Side-chain swaps in a minibinder designed against flagellar protein FlbD

The target is the flagellar protein FlbD from Thermodesulfobacteriota, or possibly one domain of it. Its site consists of an exposed strand edge and a neighbouring helix, which together present hydrophobic side chains bordered by charged ones.

Target sequence: MIKVTTRDGSEMYLNPDLIEIIMETPDTHITLSNGNRYLVLEPAKVVIGRIANFKAHILRRAASSVAKGYLRRRDAERYHPSCSL

Starting sequence of the 94-residue binder: SGLLFLRMRRARARRFIRRAMRIIEREARRRGVPIEISVERDSEGTTYVDIRFPDPENGDLADVVIIDMPDGEVWVLVFNERLMQALARLFRSL

This is the structural model for those sequences.
Amino acid sequence: MIKVTTRDGSEMYLNPDLIEIIMETPDTHITLSNGNRYLVLEPAKVVIGRIANFKAHILRRAASSVAKGYLRRRDAERYHPSCSL
Amino acid sequence: SGLLFLRMRRARARRFIRRAMRIIEREARRRGVPIEISVERDSEGTTYVDIRFPDPENGDLADVVIIDMPDGEVWVLVFNERLMQALARLFRSL
Repeated sequence: MIKVTTRDGSEMYLNPDLIEIIMETPDTHITLSNGNRYLVLEPAKVVIGRIANFKAHILRRAASSVAKGYLRRRDAERYHPSCSL
Repeated sequence: SGLLFLRMRRARARRFIRRAMRIIEREARRRGVPIEISVERDSEGTTYVDIRFPDPENGDLADVVIIDMPDGEVWVLVFNERLMQALARLFRSL
């Protein structure tokens, strides 16, 4: 399960295996395989990072490589504490 | 500024990518540029495919990234705003 924050500020947990689409233009919309859609406050890169971390917990080695590849190609690392510190 | 993330199994990814390439090629023709594709594989067997429209103003940024994992899961990341709506529509149609 990954935690997301809905527009009204309430928190919910999504099964990351059900997430099919994340679209940020500019608000972040998550679409599940059952067609349910959620508007969340997190940037898409944060949600993708949580999916990658969840995948690492279950598929340890593969998810680590995916997370590194994604973060290296985009400026998503600006969220890391070293950038903010 | 925007981002589209698509997650699918490899069989659906094959159908998606075949049609997505036609959309990407059309956009390249509209811009008058070639398509650059780089492929890398990591030690875990994950394949990374970067698709880029050469643009001196954007440097080396990818327009589309495909991540094909050994467990049969495929991620498609779209960073090009002109492609996002068309590729999302294509995905929903498959």

All structures and outcomes here come from computational prediction, and none is measured in an experiment.

In the starting model, binder Leu3, Phe5 and Arg7 form backbone hydrogen bonds with target Glu24, Ile22 and Glu20, pairing the two strands. Binder Leu3, Phe5 and Trp75 lie against the target helix, while Leu6 and Phe91 cover target Ile21. Salt bridges join binder Arg12 to target Glu20, and binder Asp71 and Glu73 to target Lys55. Every swap is made in the binder, and each mutant is built from and compared with the baseline, the best design up to that point.

Phenylalanine 79 to leucine is predicted to be harmless. The ring, on a binder loop, rests against target Arg74, whereas leucine finds no stable partner. Binder Leu3 also loses touch with target Ala44. Neither loss appears costly here, but without a gain the swap is not kept.

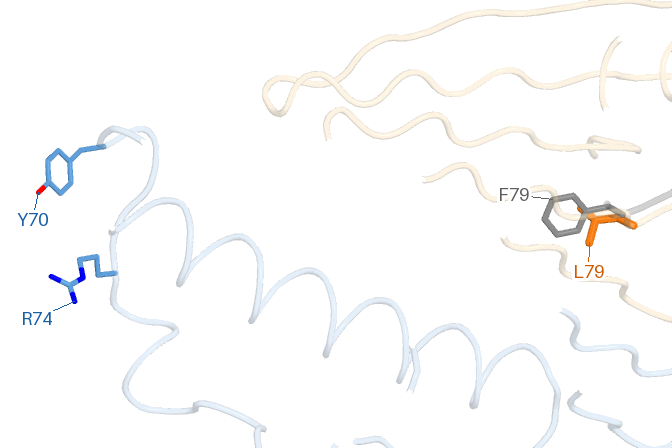
Phenylalanine 79 to leucine near target Tyr70 and Arg74, with the old side chain in gray, the new one in orange and target residues in blue. In every panel, a dashed line is a polar contact in that particular model; the discussion ignores those that don't recur across predictions.

Phenylalanine 5 to leucine scores below the baseline and is dropped. Leucine keeps the strand's hydrogen bond to target Ile22 and still touches target Ile22 and Ile48, but the binder shifts and its Arg7 loses a salt bridge to target Asp17. New contacts with target Arg61 and Arg72 do not compensate. The larger, flat ring probably fills the space between the isoleucines better.

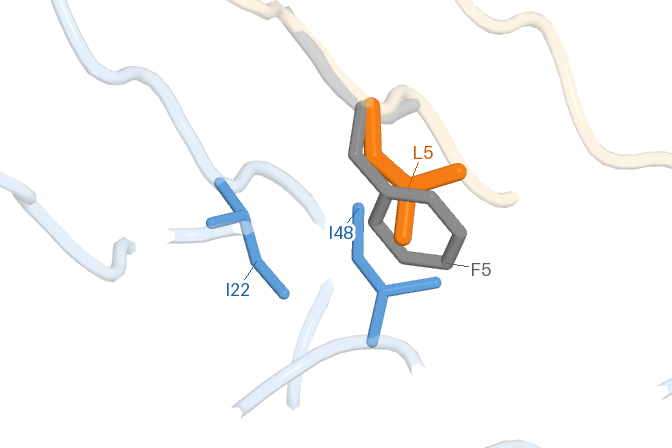
Phenylalanine 5 to leucine beside target Ile22 and Ile48, with the old binder overlaid on the new pose.

Leucine 61 to aspartate is predicted to be helpful, and this mutant becomes the baseline. The loop leucine only grazes target Arg74, and after a shift in pose the aspartate only grazes target Leu71. Direct contacts do not explain the gain, although a negative charge may suit this arginine-rich stretch of the target.

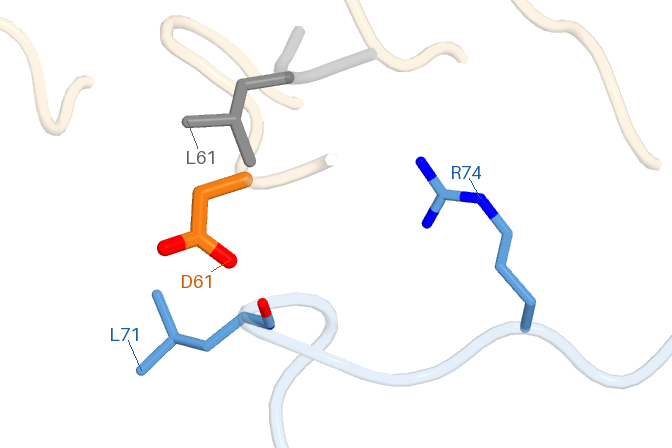
Leucine 61 to aspartate, with target Leu71 and Arg74.

A mutant combining glutamate 44 to phenylalanine with arginine 92 to glutamate scores level with the baseline. Loop position 44 has no lasting target contact in either form. On the binder's second helix, Glu92 lies against target Ile21 as the arginine does and adds a salt bridge to target Arg37. Exposed ion pairs often yield little because water competes for both charges, which may apply here. Neither swap is retained.

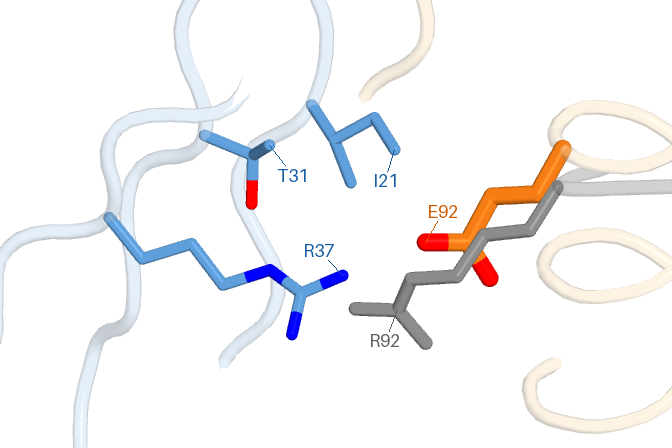
Arginine 92 to glutamate, with target Ile21, Thr31 and Arg37.

Tyrosine 48 to serine leaves predicted affinity about the same, and the baseline stands. The tyrosine, on the binder's third strand, leans on target Ser65, while the much shorter serine makes no consistent contact. The ring therefore seems to contribute little.

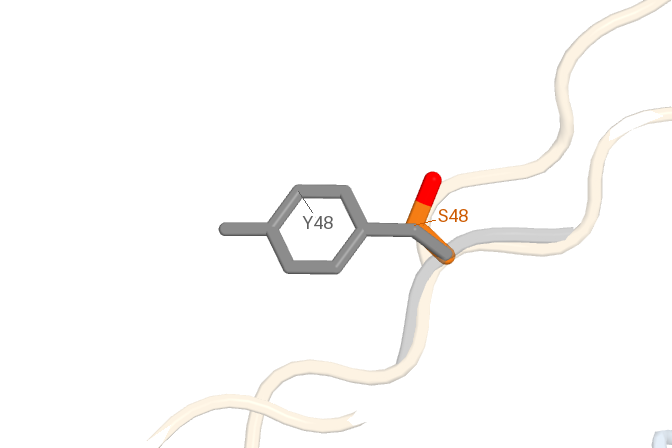
Tyrosine 48 to serine, with the old binder overlaid on the new pose and no target residue near enough to draw.

Glutamate 40 to phenylalanine is also predicted to be harmless and is not adopted. In the current baseline this second-strand glutamate touches target Tyr79. Phenylalanine could in principle stack with that ring, but it settles on no target residue, suggesting that the contact is dispensable.

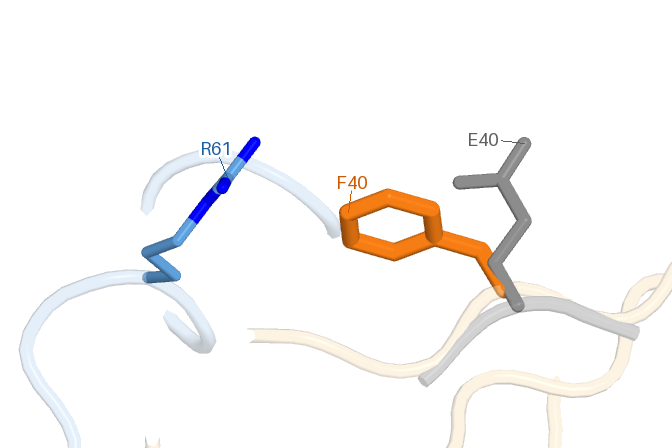
Glutamate 40 to phenylalanine near target Arg61, with the old binder superimposed on the new pose.

With glutamate 73 to arginine, predicted affinity is far lower, and the swap is rejected. Glu73, on the binder's fifth strand, forms a salt bridge with target Lys55, whereas arginine has no stable partner. The binder moves and its Arg7 stops resting on target Glu20, while new salt bridges from binder Glu40 and Asp50 to target Arg61 fail to offset the change. The likely cause is the charge reversal, which breaks up the acidic pair that receives the lysine.

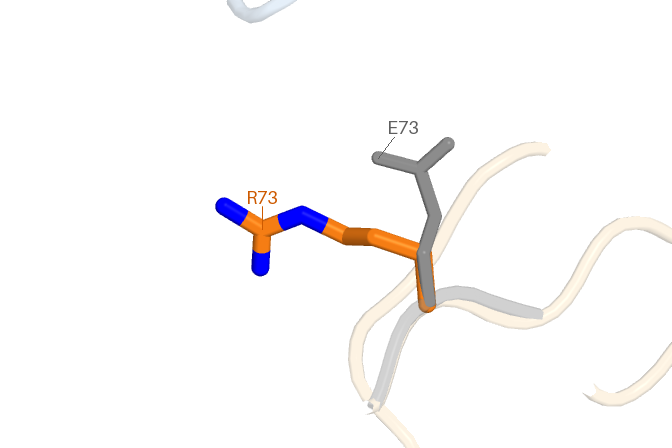
Glutamate 73 to arginine, with the old binder overlaid on the new pose and no target residue within drawing range.

Arginine 41 to leucine together with tyrosine 48 to isoleucine scores about the same as the baseline, so neither is kept. Of these two strand positions, 41 loses a faint contact with target Tyr79, and 48 now only brushes target Ser65 and Leu71. Binder Met69 moves from target Lys55 to Leu59, binder Ile67 meets target Ala62, and binder Glu40 pairs with target Arg61. This flank appears able to trade contacts with little net effect.

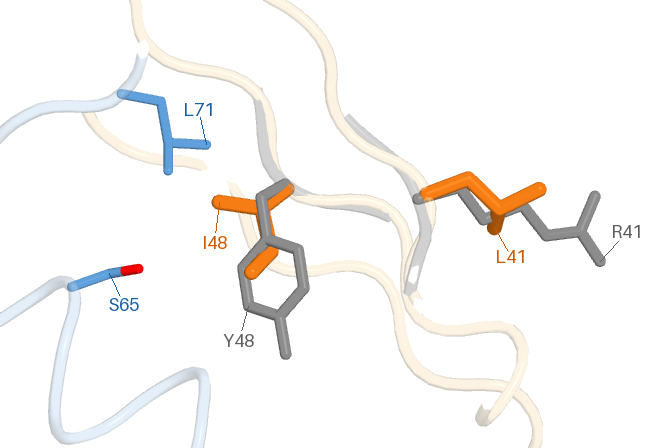
Tyrosine 48 to isoleucine and arginine 41 to leucine, with target Ser65 and Leu71 and the old binder overlaid on the new pose.

The mutant carrying leucine 6 to tyrosine and aspartate 71 to glutamate is expected to be a much weaker binder and is discarded. Both positions keep their partners: Tyr6 on the pairing strand touches target Ile21, and Glu71 in a loop bridges to target Lys55. However, binder Gln85 and Arg92 lose target Met23 and Ile21, and binder Phe5 loses target Ile51, although binder Leu77 gains target Ile48. The bulkier tyrosine may displace the binder's second helix, or the longer glutamate may alter the fit around the lysine. The two effects cannot be separated.

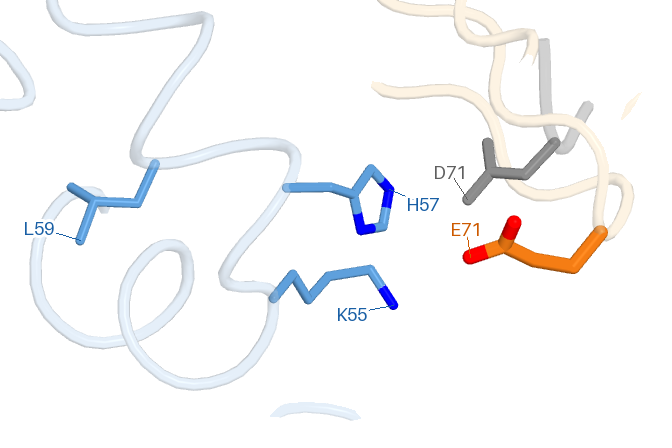
Aspartate 71 to glutamate, with target Lys55, His57 and Leu59.

Aspartate 42 to methionine is predicted to be neutral and is not carried forward. The second-strand aspartate forms a salt bridge with target Arg61, which methionine gives up without finding another partner. Binder Phe5 also parts from target Ile51. This ion pair seems far less important than the one between binder Glu73 and target Lys55.

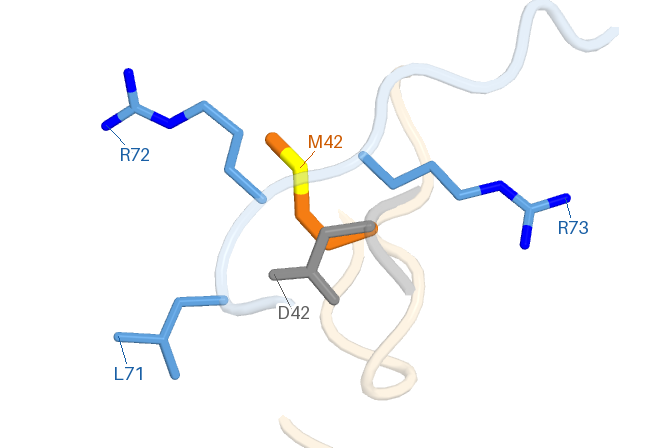
Aspartate 42 to methionine near target Leu71, Arg72 and Arg73, with the old binder superimposed on the new pose.

Leucine 3 to tryptophan is predicted to be harmful, so leucine stays. On the pairing strand, Leu3 sits against target Ala44 and Ile48 and bonds through its backbone to target Glu24. Tryptophan preserves all of this and spreads onto target Glu24, Lys45 and Leu71. Broader contact need not mean a better fit, and the large, rigid ring may sit awkwardly against the helix.

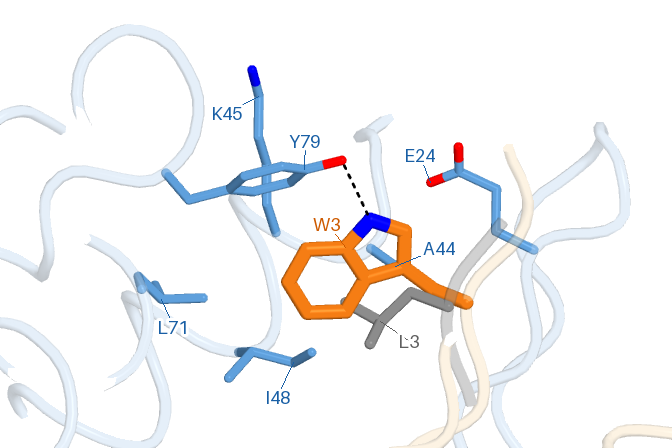
Leucine 3 to tryptophan among target Glu24, Ala44, Lys45, Ile48, Leu71 and Tyr79.

Isoleucine 67 to arginine scores above the baseline and is carried forward alongside Asp61. Neither side chain at this fourth-strand position holds a lasting contact with the target. The pose adjusts and binder Phe5 loses target Ile51, so the contacts offer no explanation for the improvement.

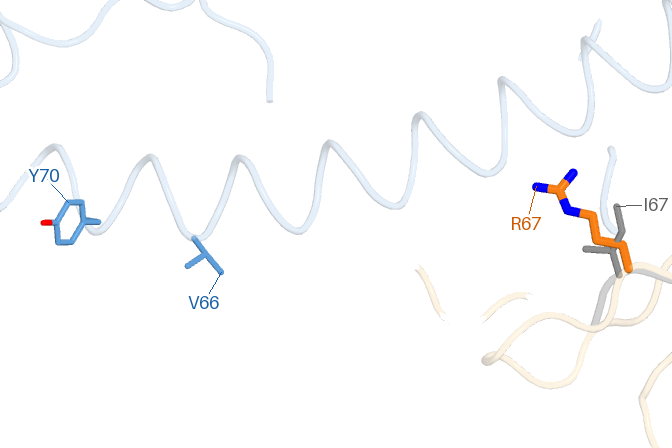
Isoleucine 67 to arginine, with target Val66 and Tyr70.

Combining phenylalanine 5 to tyrosine with tryptophan 75 to isoleucine lowers predicted affinity, and both swaps are dropped. Tyr5 retains the backbone bond to target Ile22 and the contacts with target Ile22 and Ile48. On the fifth strand, Trp75 covers target Ile51 and Ala52, whereas Ile75 merely skims target Leu59, and the binder adopts a different pose. Losing the broad ring is a plausible cause, but so is placing a hydroxyl among hydrophobic residues.

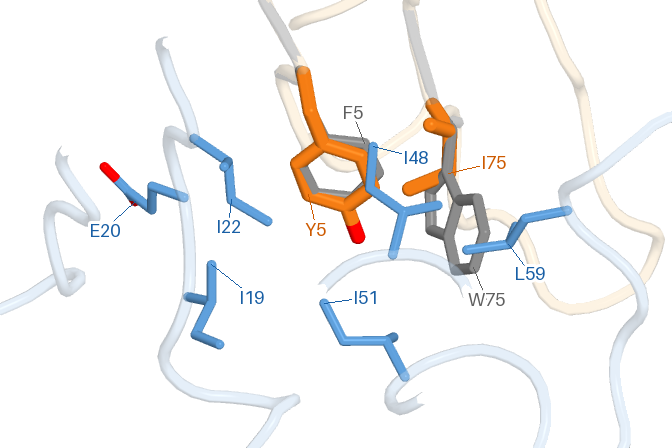
Phenylalanine 5 to tyrosine and tryptophan 75 to isoleucine, with target residues including Ile22, Ile48, Ile51 and Leu59 and the old binder overlaid on the new pose.

Glutamine 85 to glutamate is predicted to be harmless, leaving the baseline unchanged. The second-helix glutamine lies on target Met23, which the glutamate hardly reaches, perhaps because a charged group prefers water. Binder Arg7 meanwhile gains a hydrogen bond to the backbone of target Pro16. These changes are apparently minor or cancel out.

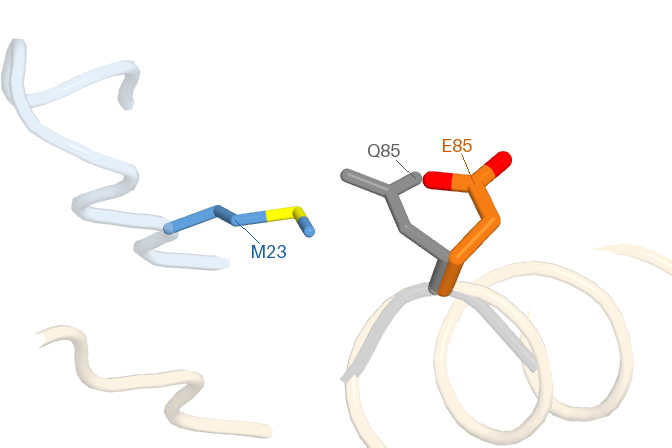
Glutamine 85 to glutamate beside target Met23, with the old binder superimposed on the new pose.

The mutant with valine 39 to glutamate and valine 65 to asparagine is expected to be a stronger binder, and both swaps join the baseline. Neither valine, on the second and fourth strands, engages the target consistently. Afterwards the pose shifts, Glu39 lightly brushes target His80, and Asn65 still has no partner. So faint a contact does not account for the gain, and neither swap can be credited alone.

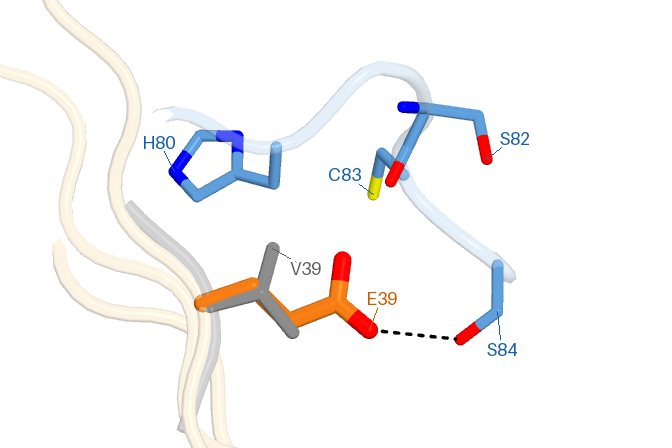
Valine 39 to glutamate near target His80, Ser82, Cys83 and Ser84, with the old binder overlaid on the new pose.

Arginine 92 to valine scores on a par with the new baseline and is not kept. The long arginine reaches from the second helix to target Ile21, which valine scarcely touches, and binder Glu40 picks up a salt bridge to target Arg78. Taken with the earlier glutamate mutant, this suggests that position 92 accepts quite different side chains.

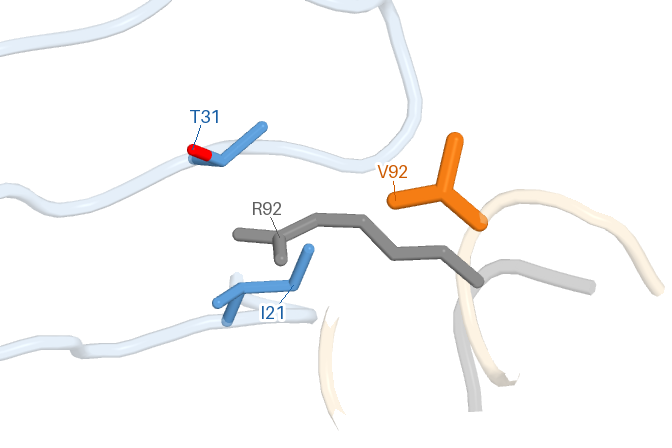
Arginine 92 to valine, with target Ile21 and Thr31.

Phenylalanine 91 to glutamate is predicted to be very harmful and is rejected. The ring, also on the second helix, covers target Glu20 and Ile21. Glutamate still touches the isoleucine but puts a negative charge beside target Glu20, which loses its salt bridge to binder Arg12. Binder Arg7 also loses a hydrogen bond to the backbone of target Asp17, and binder Arg92 leaves target Ile21. Charge repulsion and reduced hydrophobic cover probably act together.

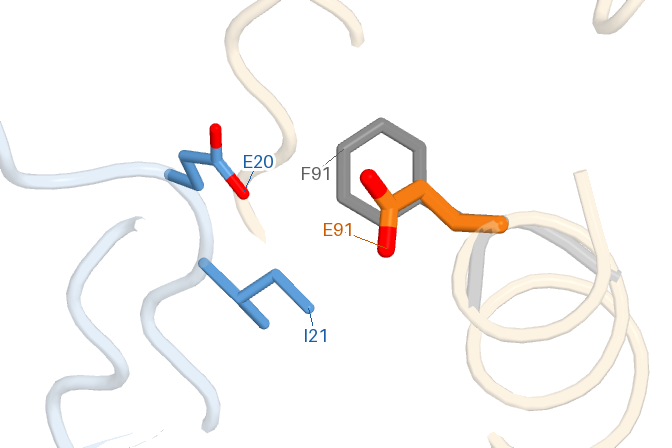
Phenylalanine 91 to glutamate beside target Glu20 and Ile21, with the old binder superimposed on the new pose.

Leucine 3 to phenylalanine scores below the baseline and is not retained. The pose shifts, but the backbone bond to target Glu24 and the contacts with target Ala44 and Ile48 persist, so no lost partner explains the decline. Since tryptophan also fares worse here, this part of the helix seems to suit a branched aliphatic side chain better than an aromatic one.

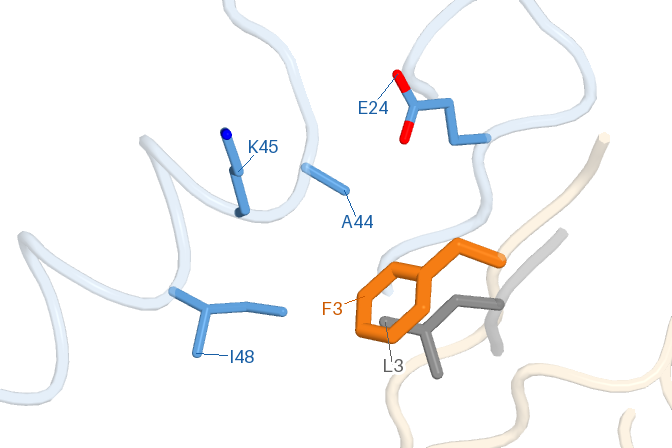
Leucine 3 to phenylalanine, with target Glu24, Ala44, Lys45 and Ile48.

The best design overall carries leucine 61 to aspartate, isoleucine 67 to arginine, valine 39 to glutamate and valine 65 to asparagine. It scores far above the starting design, and its interface is modelled with confidence.

Final sequence: SGLLFLRMRRARARRFIRRAMRIIEREARRRGVPIEISEERDSEGTTYVDIRFPDPENGDDADVNIRDMPDGEVWVLVFNERLMQALARLFRSL

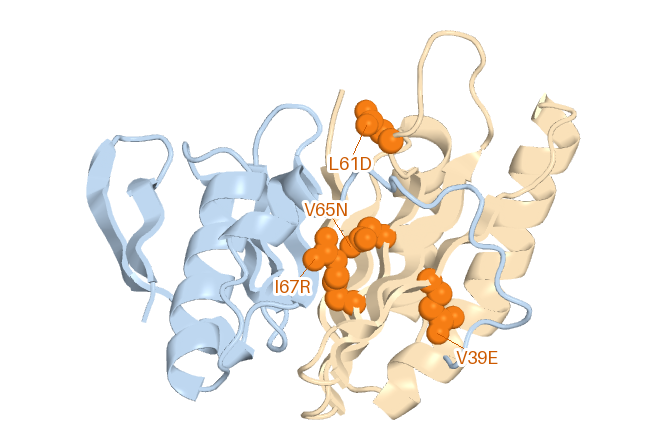
The whole final complex, with the target in pale blue, the binder in pale orange and the side chains that differ from the start as orange spheres.

For this target, the predictions favor a binder strand whose positions 3, 5 and 7 pair with the backbone of target Glu24, Ile22 and Glu20. Facing the target helix, they prefer leucine to an aromatic ring at binder position 3, and phenylalanine to leucine at position 5. They also favor an acid at binder position 73 for target Lys55, and a hydrophobic ring at position 91 over target Glu20 and Ile21, where binder Arg7 and Arg12 also meet the glutamate. Binder Leu6, Asp71 and Trp75 look worth preserving, though the evidence for each comes from paired swaps.

The changes to avoid, by these predictions, are a positive charge facing target Lys55, a negative charge beside target Glu20, and extra bulk at binder position 3. Binder positions 40, 42, 48, 79, 85 and 92 tolerate the swaps tried. Every retained swap replaces a hydrophobic residue that has little or no target contact with a polar or charged one. Although the mechanism is unresolved, the predictions favor close-fitting hydrophobic side chains at the centre of the site and polar ones at these outlying positions.